Scientist: The target is the YopX protein domain-containing protein from Eubacteriales: MSREIKFRAWDKFRLKMYSVSSLVQDANLFSVGGVGPHIISKDGNLVLLSEIELMQYTGLKDKNGIEIYEGDIYKNCEGLIMTVIWKNNSSGFVFEYKFKRIYQGEIYIDTNYIRLGDTSSKRWGGEVIGNIYENPNLLKEEE

The starting minibinder is: NDAKEKRKRESRKMIALLLKGLEQDIKAYEESPGGSEEYRKKLIMYIKLIIKVIIEHIEIANE

Structure prediction before any mutation:
């Protein structure tokens, strides 16, 4: 059984999220669309890869059945706010969050990573509450 | 503000890049009179889409 591979795209110029229908990374033999690498959205828009931030579907859904994408902001059952990223040294998608620690009177901002685990569980799972492009304010810490 | 003005400047740069892409697709269309109808129709579709994107960037640059 093949895993589902699909993307969404944030357009930095039009400030709009697209569902991706086609991804063209350039075929030297038949380069149609002389603008180079691009997507075609499900709505039929042509958008250059240089205009977007591309986000891959993780293959997992949250406890409410919402598909979890790279760049999503996720809230676990304990209220912890995390982002979904691809982590090269883990060869996969992880949750990332920042936390403060104090060492010898100094404040340090550290990063922790959690594998995606059982994201669909009503008891142990969490929910997508936004994404880093449409909802950046969900990540701001109050001082 | 600075972020809005940066976006406008980047849109003006995108217009130049898109015009080059449009020129290449028009040239490919002109150089393929014996090509498949499917290929030629796809080139026309791309030419139309590139023009639409150029217009959108002109609009952004003049917001």
């Amino acid at each position: 059984m093949s895993r589902e591979i699909k993307f969404r795209a944030w357009d930095k110029f039009r400030l709009k999220m697209y569902s991706v229908s086609s991804l063209v990374q350039d075929a030297n033999l038949f380069s149609v669309g002389g603008v180079g690498p691009h997507i075609i959205s499900k709505d039929g828009n042509l958008v250059l890869l240089s205009e977007i931030e591309l986000m891959q579907y993780t293959g997992l859904k949250d406890k409410n059945g919402i598909e979890i994408y790279e760049g999503d902001i996720y809230k676990n059952c304990e209220g912890l706010i995390m982002t979904v990223i691809w982590k090269n040294n883990s060869s996969g998608f992880v949750f990332e969050y920042k936390f403060k620690r104090i060492y010898q009177g100094e404040i340090y901002i550290d990063t922790n990573y959690i594998r995606l685990g059982d994201t669909s569980s009503k008891r142990w799972g969490g929910e997508v509450i936004g994404n880093i492009y449409e909802n950046p304010n969900l990540l701001k810490e109050e001082e | 503000n600075d972020a809005k003005e940066k976006r406008k400047r980047e849109s003006r740069k995108m217009i130049a890049l898109l015009l080059k892409g449009l020129e290449q697709d028009i040239k490919a269309y002109e150089e393929s009179p014996g090509g498949s109808e499917e290929y030629r129709k796809k080139l026309i579709m791309y030419i139309k889409l590139i023009i639409k994107v150029i217009i959108e960037h002109i609009e952004i640059a003049n917001e």

All structures and binding effects here are computed with a model, not measured.

Does the E10D+Q24K variant retain less predicted affinity than the starting design?

Colleague: No, it holds more and becomes the template, the design carried forward. The start has no reliable placement on the target. Now, in binder helix 1, the shorter Asp10 rests against target Phe13 and Lys24 lies against target Gly34. Either substitution could be responsible.

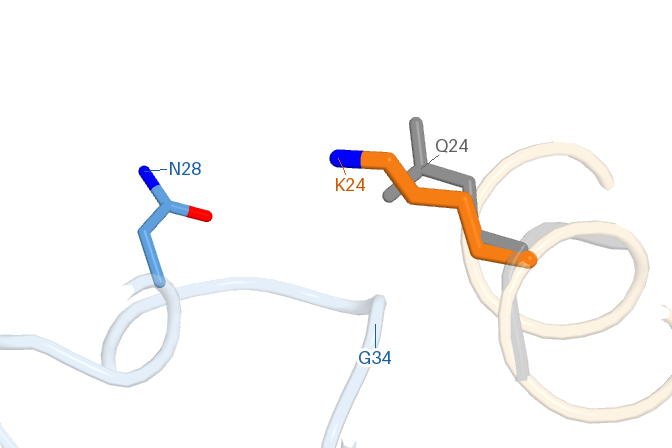
Q24K near target Asn28 and Gly34, with the old side chain gray, the new one orange and target residues blue. Dashes in these pictures mark polar contacts in a single prediction; the text follows the consensus of the predictions, so the two can differ.

Scientist: Is Y46D+H57F predicted to outperform the template?

Colleague: No, it underperforms badly, with no dependable binding mode. In helix 2, Tyr46 covers target Val32, Gly33, His38 and Leu46 and hydrogen-bonds to His38. Binder His57 touches target Phe13 and hydrogen-bonds to Glu51. Aspartate probably suits that largely nonpolar patch poorly, and phenylalanine cannot make histidine's bond.

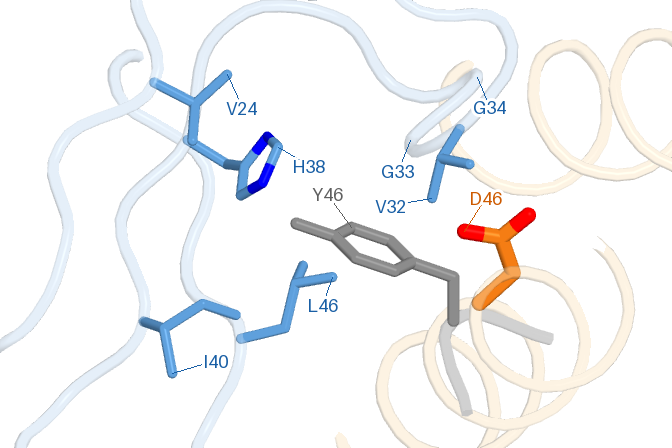
Y46D overlaid on the earlier pose, near target Val32, His38 and Leu46.

Scientist: Is predicted binding worse or better with R7D+G21Y+E56W?

Colleague: Worse, and the placement becomes uncertain. In the template, helix 1's Arg7 leans on target Phe13 and hydrogen-bonds to its backbone, while Gly21 skims target Gly34 and Val35. Helix 2's Glu56 forms a salt bridge with target Arg14. Losing those polar links or crowding position 21 could explain it.

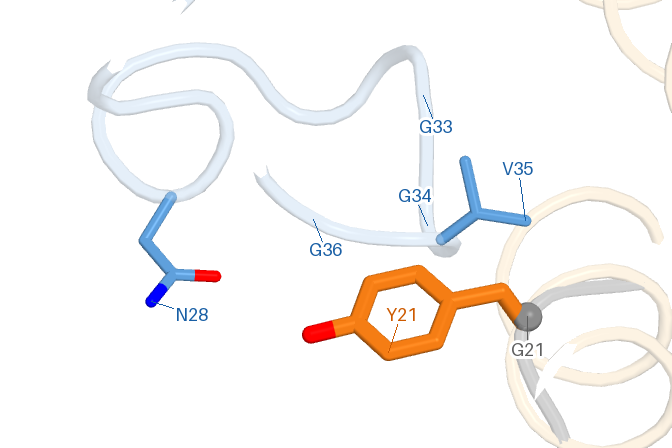
G21Y overlaid on the earlier pose, near target Gly34 and Val35.

Scientist: Does D10N+L49Y retain less predicted affinity?

Colleague: Yes, less, with no clear docking. Binder Asp10, beside target Phe13, loses its charge but keeps its size. Leu49 in helix 2 sits against target Leu46, where a rigid tyrosine ring may fit less well.

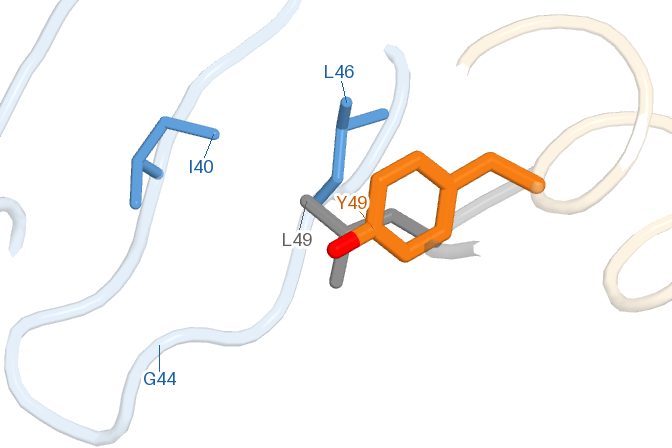
L49Y near target Ile40, Gly44 and Leu46.

Scientist: Should D10E+L43F+K52L outperform the template?

Colleague: No, it is predicted to underperform, without a settled pose. Position 10 lengthens again beside target Phe13. In helix 2, Leu43 grows bulkier where it meets target Val32, and leucine cannot replace Lys52's hydrogen bond to target Asn45. Their effects cannot be separated.

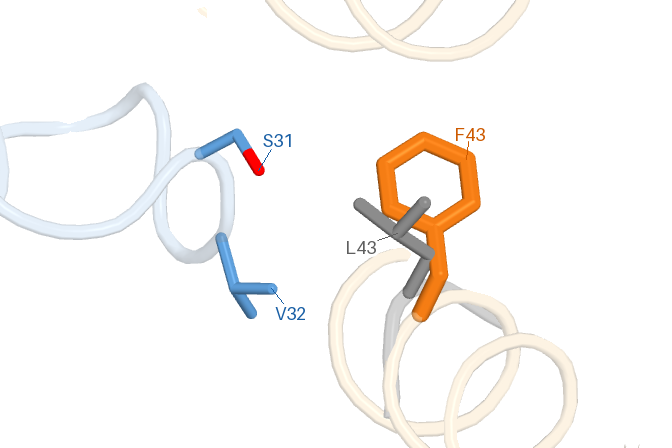
L43F overlaid on the earlier pose, near target Ser31 and Val32.

Scientist: Is modelled binding worse or better with M14K+G21I+Y46W?

Colleague: Worse, again without a trustworthy placement. Met14 in helix 1 nestles against target Phe13, Leu48 and Glu51, and lysine may bring an unwelcome charge near the first two. Isoleucine adds bulk at binder position 21, and Trp46 lacks the hydroxyl that tyrosine can offer target His38.

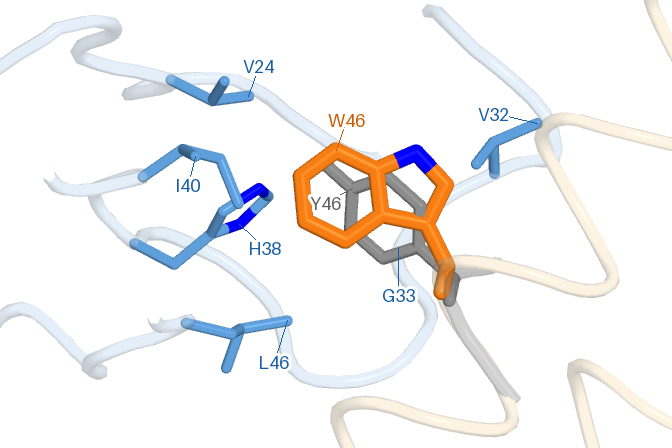
Y46W overlaid on the earlier pose, near target Val32, His38 and Ile40.

Scientist: Does V53A+E56S retain less predicted affinity?

Colleague: No, it holds far more and becomes the template. In helix 2, Val53 touches target Leu46, whereas Ala53 makes a backbone hydrogen bond with target Arg14. Ser56 trades the salt bridge to that arginine for a hydrogen bond.

Binder Met14 loses target Leu48, but Tyr46 reaches target Ile40, Lys52 bonds to the target's Gly44 backbone, and His57 bonds to Arg14. The smaller side chains may together let the helix settle closer.

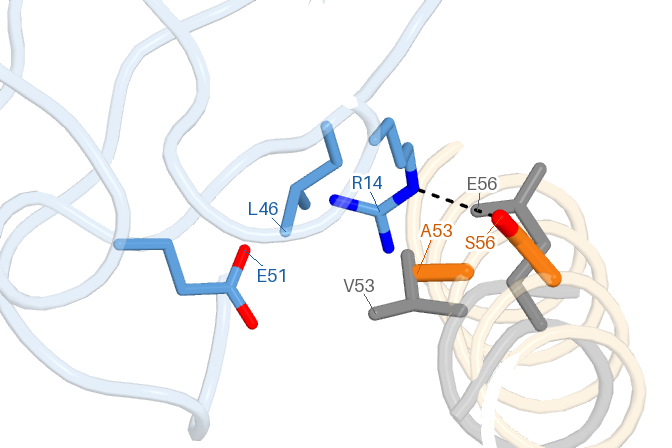
V53A+E56S near target Arg14, Leu46 and Glu51.

Scientist: Is L43F+I60A expected to outperform this template?

Colleague: No, it underperforms by a wide margin. Binder position 43 moves from target Val32 to Phe30. Ile60, late in helix 2, lies against target Phe13 and Arg14, but alanine makes no lasting contact. Binder Arg7 also releases Phe13. New contacts with target Leu29, Ser31 and Val35 apparently cannot compensate.

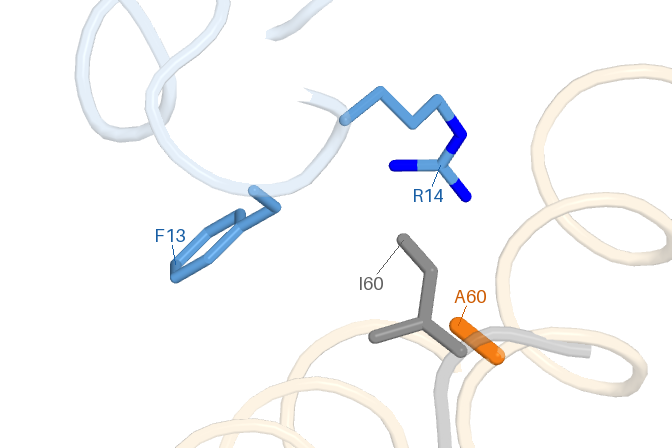
I60A near target Phe13 and Arg14.

Scientist: Is predicted binding worse or better with G21F+K24D+Y46I?

Colleague: Much worse, and no convincing complex emerges. Binder position 21 gains a ring, and position 24 reverses charge beside target Gly34. Ile46 offers neither tyrosine's broad face nor its bond to target His38. Every replacement of Tyr46 so far accompanies a loss, though always with other substitutions.

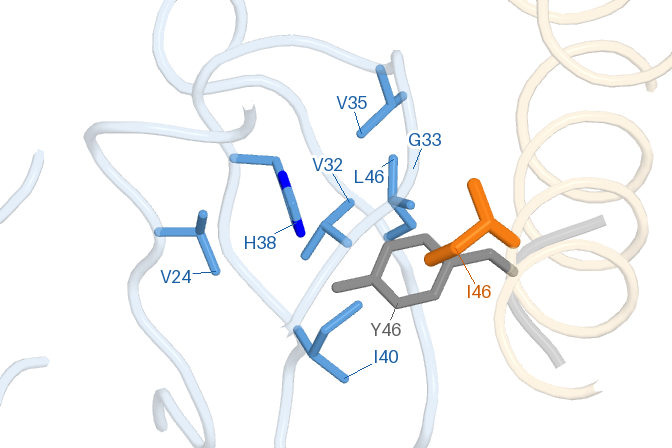
Y46I near target Val32, His38, Ile40 and Leu46.

Scientist: Does R7P+L18F retain less predicted affinity?

Colleague: Yes, it retains less. In helix 1, Leu18 touches target Leu48, and Phe18 spreads further, to Val35, Leu46 and Glu51. But Pro7, a poor helix former, gives up arginine's hold on target Phe13. Binder Arg9 picks up that ring while Asp10 leaves it, and Ala53 loses its bond to target Arg14. Those losses may outweigh the wider coverage.

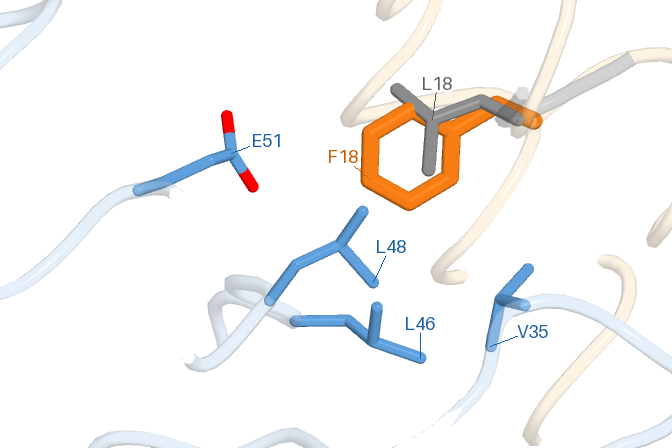
L18F near target Val35, Leu46, Leu48 and Glu51.

Scientist: Is S11E+Y39R predicted to outperform the template?

Colleague: No, it falls far short. Helix 1's position 11 still touches target Phe13, but binder Arg7 loses that residue, perhaps displaced by the larger glutamate. In helix 2, Tyr39 rests on target Val32, whereas Arg39 only brushes Ser31 and Val32. The bond from binder Ala53 to target Arg14 also disappears.

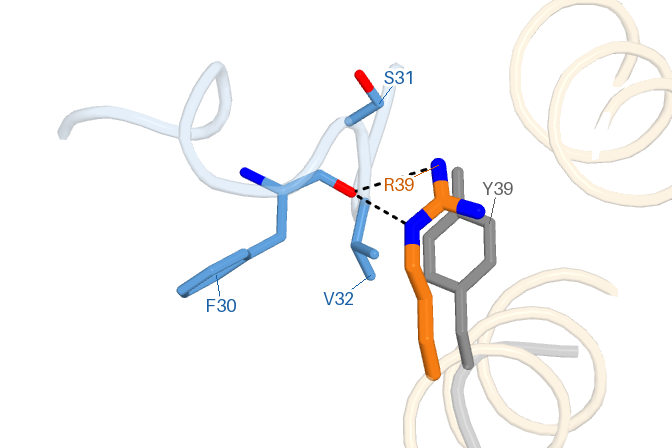
Y39R near target Phe30, Ser31 and Val32.

Scientist: Is modelled binding worse or better with R7A+L49S?

Colleague: Far worse, with the placement left unresolved. Binder Ala7 lacks arginine's reach to target Phe13, and small, polar Ser49 would cover little of target Leu46. With the earlier L49Y variant, this hints that position 49 suits a medium aliphatic side chain.

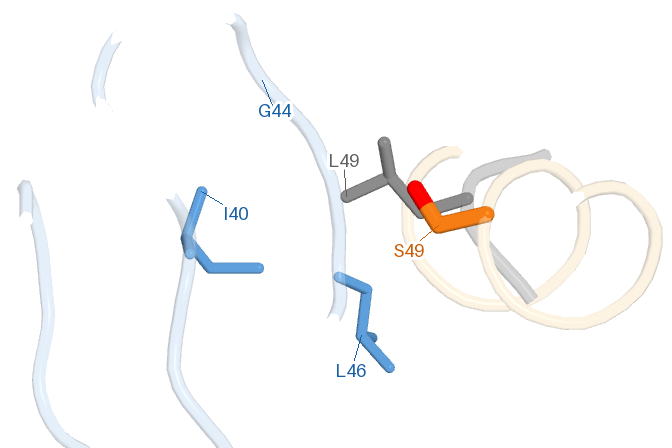
L49S near target Ile40, Gly44 and Leu46.

Scientist: Does K24R+I60T retain less predicted affinity?

Colleague: Yes, far less, although both substitutions look mild. Binder Arg24 keeps the charge but only grazes target Gly34. Thr60 keeps the branching but hardly reaches target Phe13 and Arg14. As with alanine, position 60 may have too little nonpolar bulk.

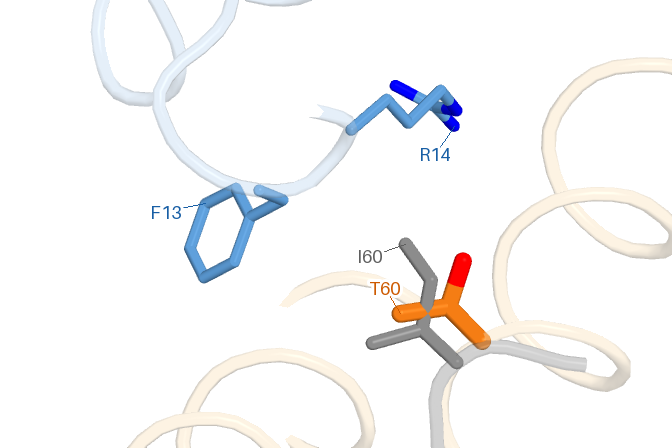
I60T near target Phe13 and Arg14.

Scientist: Should M14I+E30A+E31N outperform the template?

Colleague: Yes, it is predicted to, and it becomes the template. Binder Ile14 keeps methionine's contacts with target Phe13 and Glu51 and adds Leu48, which binder Leu17 now reaches too. A branched side chain may fill this spot better. Positions 30 and 31 of helix 1 stay clear of the target, though removing their charges could matter.

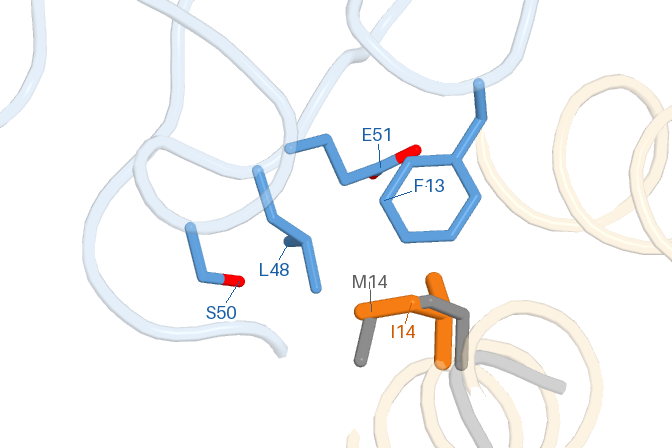
M14I near target Phe13, Leu48 and Glu51.

Scientist: Is predicted binding worse or better with R7I+D25N+Y39I?

Colleague: Much worse, with no credible pose. In this template, helix 1's Asp25 only skims target Gly34, and binder Tyr39 has no persistent contact. That makes Arg7 the likeliest cause, since isoleucine's side chain cannot hydrogen-bond to the target's Phe13 backbone.

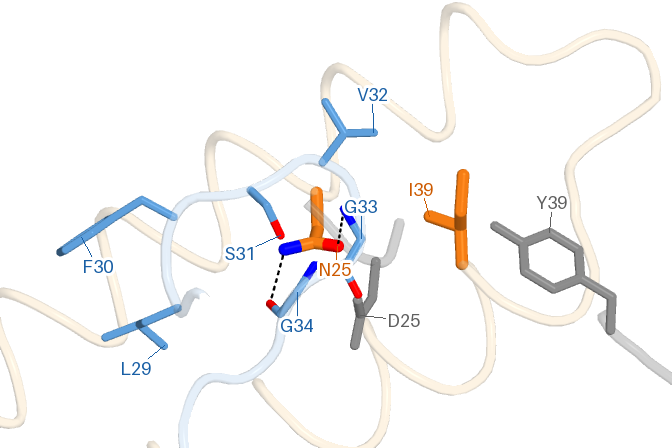
D25N+Y39I near target Ser31, Val32 and Gly34.

Scientist: Does I14M+S56E retain less predicted affinity?

Colleague: Yes, restoring these starting residues leaves it with less. Binder Met14 loses target Leu48. Glu56 regains its salt bridge to target Arg14, and binder Ile60 touches that arginine, but His57 loses its hydrogen bond and packing there. The salt bridge may come at a neighbor's expense.

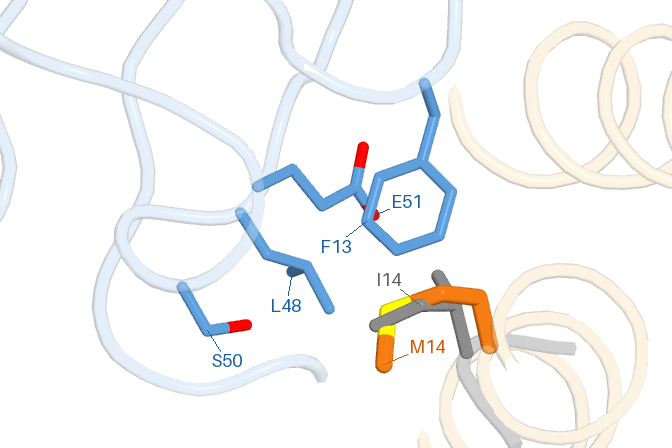
I14M near target Phe13, Leu48 and Glu51.

Scientist: Is D25E+I50Y+S56M expected to outperform the template?

Colleague: No, it underperforms heavily despite new contacts. Binder Glu25 reaches target Val32 and bonds to Gly33's backbone. In helix 2, Tyr50 adds target Leu46 to isoleucine's contact with Val35. But Met56 touches target Arg14 without serine's hydrogen bond, binder His57 again loses Arg14, and Ser11 leaves target Phe13. That loop seems to matter more than the gains.

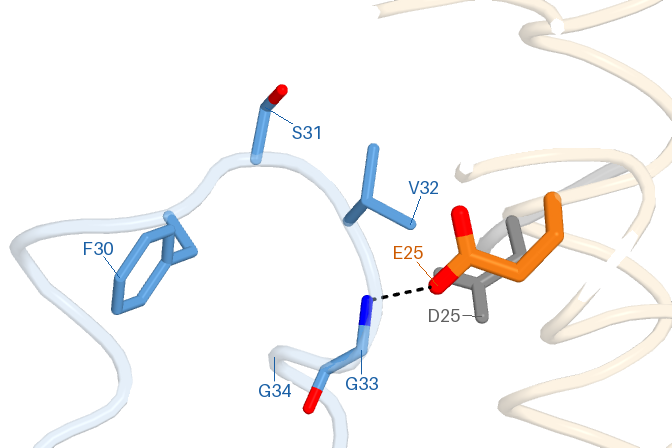
D25E near target Val32, Gly33 and Gly34.

Scientist: Is predicted binding worse or better with A53S+I60L?

Colleague: Neither; it is about the same, so the template stays. Binder Ala53 only brushes target Arg14 and Leu46 in this template, while Ser53 hydrogen-bonds to Arg14 and the Leu46 backbone. Leu60 preserves the contact with target Phe13, and binder His57 loses its packing against Arg14. The added bonds may merely repay the cost of shedding water.

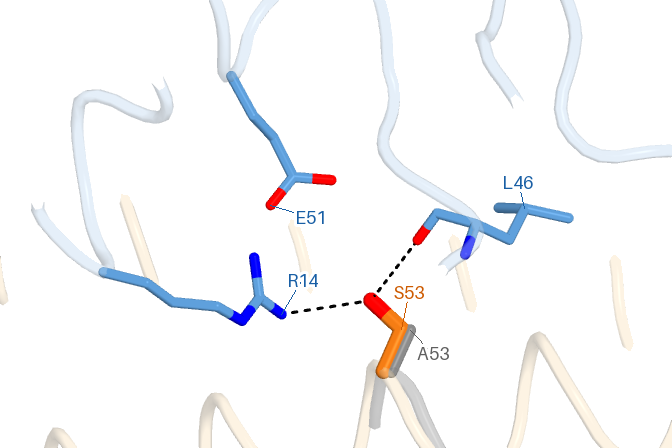
A53S near target Arg14, Leu46 and Glu51.

Scientist: Which design is best overall?

Colleague: The one carrying E10D+M14I+Q24K+E30A+E31N+V53A+E56S. It has a confidently modelled interface and is predicted to bind far better than the start.

Its sequence is: NDAKEKRKRDSRKIIALLLKGLEKDIKAYANSPGGSEEYRKKLIMYIKLIIKAIISHIEIANE

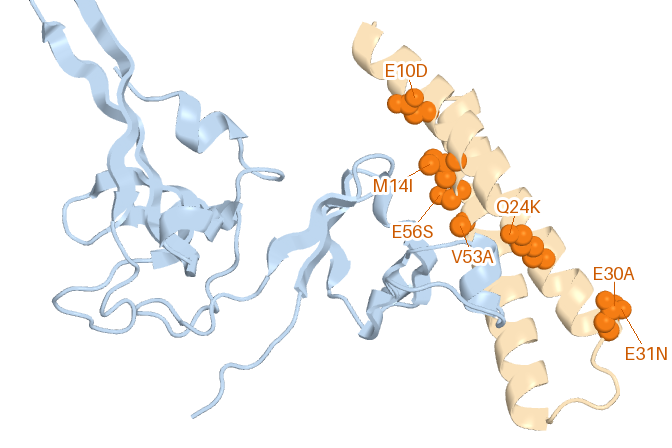
The final complex, with the target pale blue, the binder pale orange and side chains that differ from the start as orange spheres.

Scientist: What does this target want from a binder?

Colleague: The predictions favor enclosing target Phe13 with binder Arg7, Asp10, Ser11, Ile14, His57 and isoleucine or leucine at 60, with Arg7 also bonding to its backbone. Near target Arg14, they favor small residues, alanine or serine at 53 and serine at 56, alongside His57 bonding to both Arg14 and Glu51.

They also favor aliphatic packing: binder Ile14, Leu17 and Leu18 on target Leu48, Leu49 on target Ile40 and Leu46, and Ile50 on target Val35. Binder Tyr46 supplies an aromatic face and a bond to target His38. Binder Lys24 meets target Gly34, while Lys52 bonds to target Gly44 and Asn45.

They argue against replacing binder Arg7, Tyr46 or Leu49, enlarging Gly21, shrinking position 60, or gaining contacts at the expense of the target's Phe13–Arg14 loop. Since substitutions always come in groups here, each single-position preference remains an inference.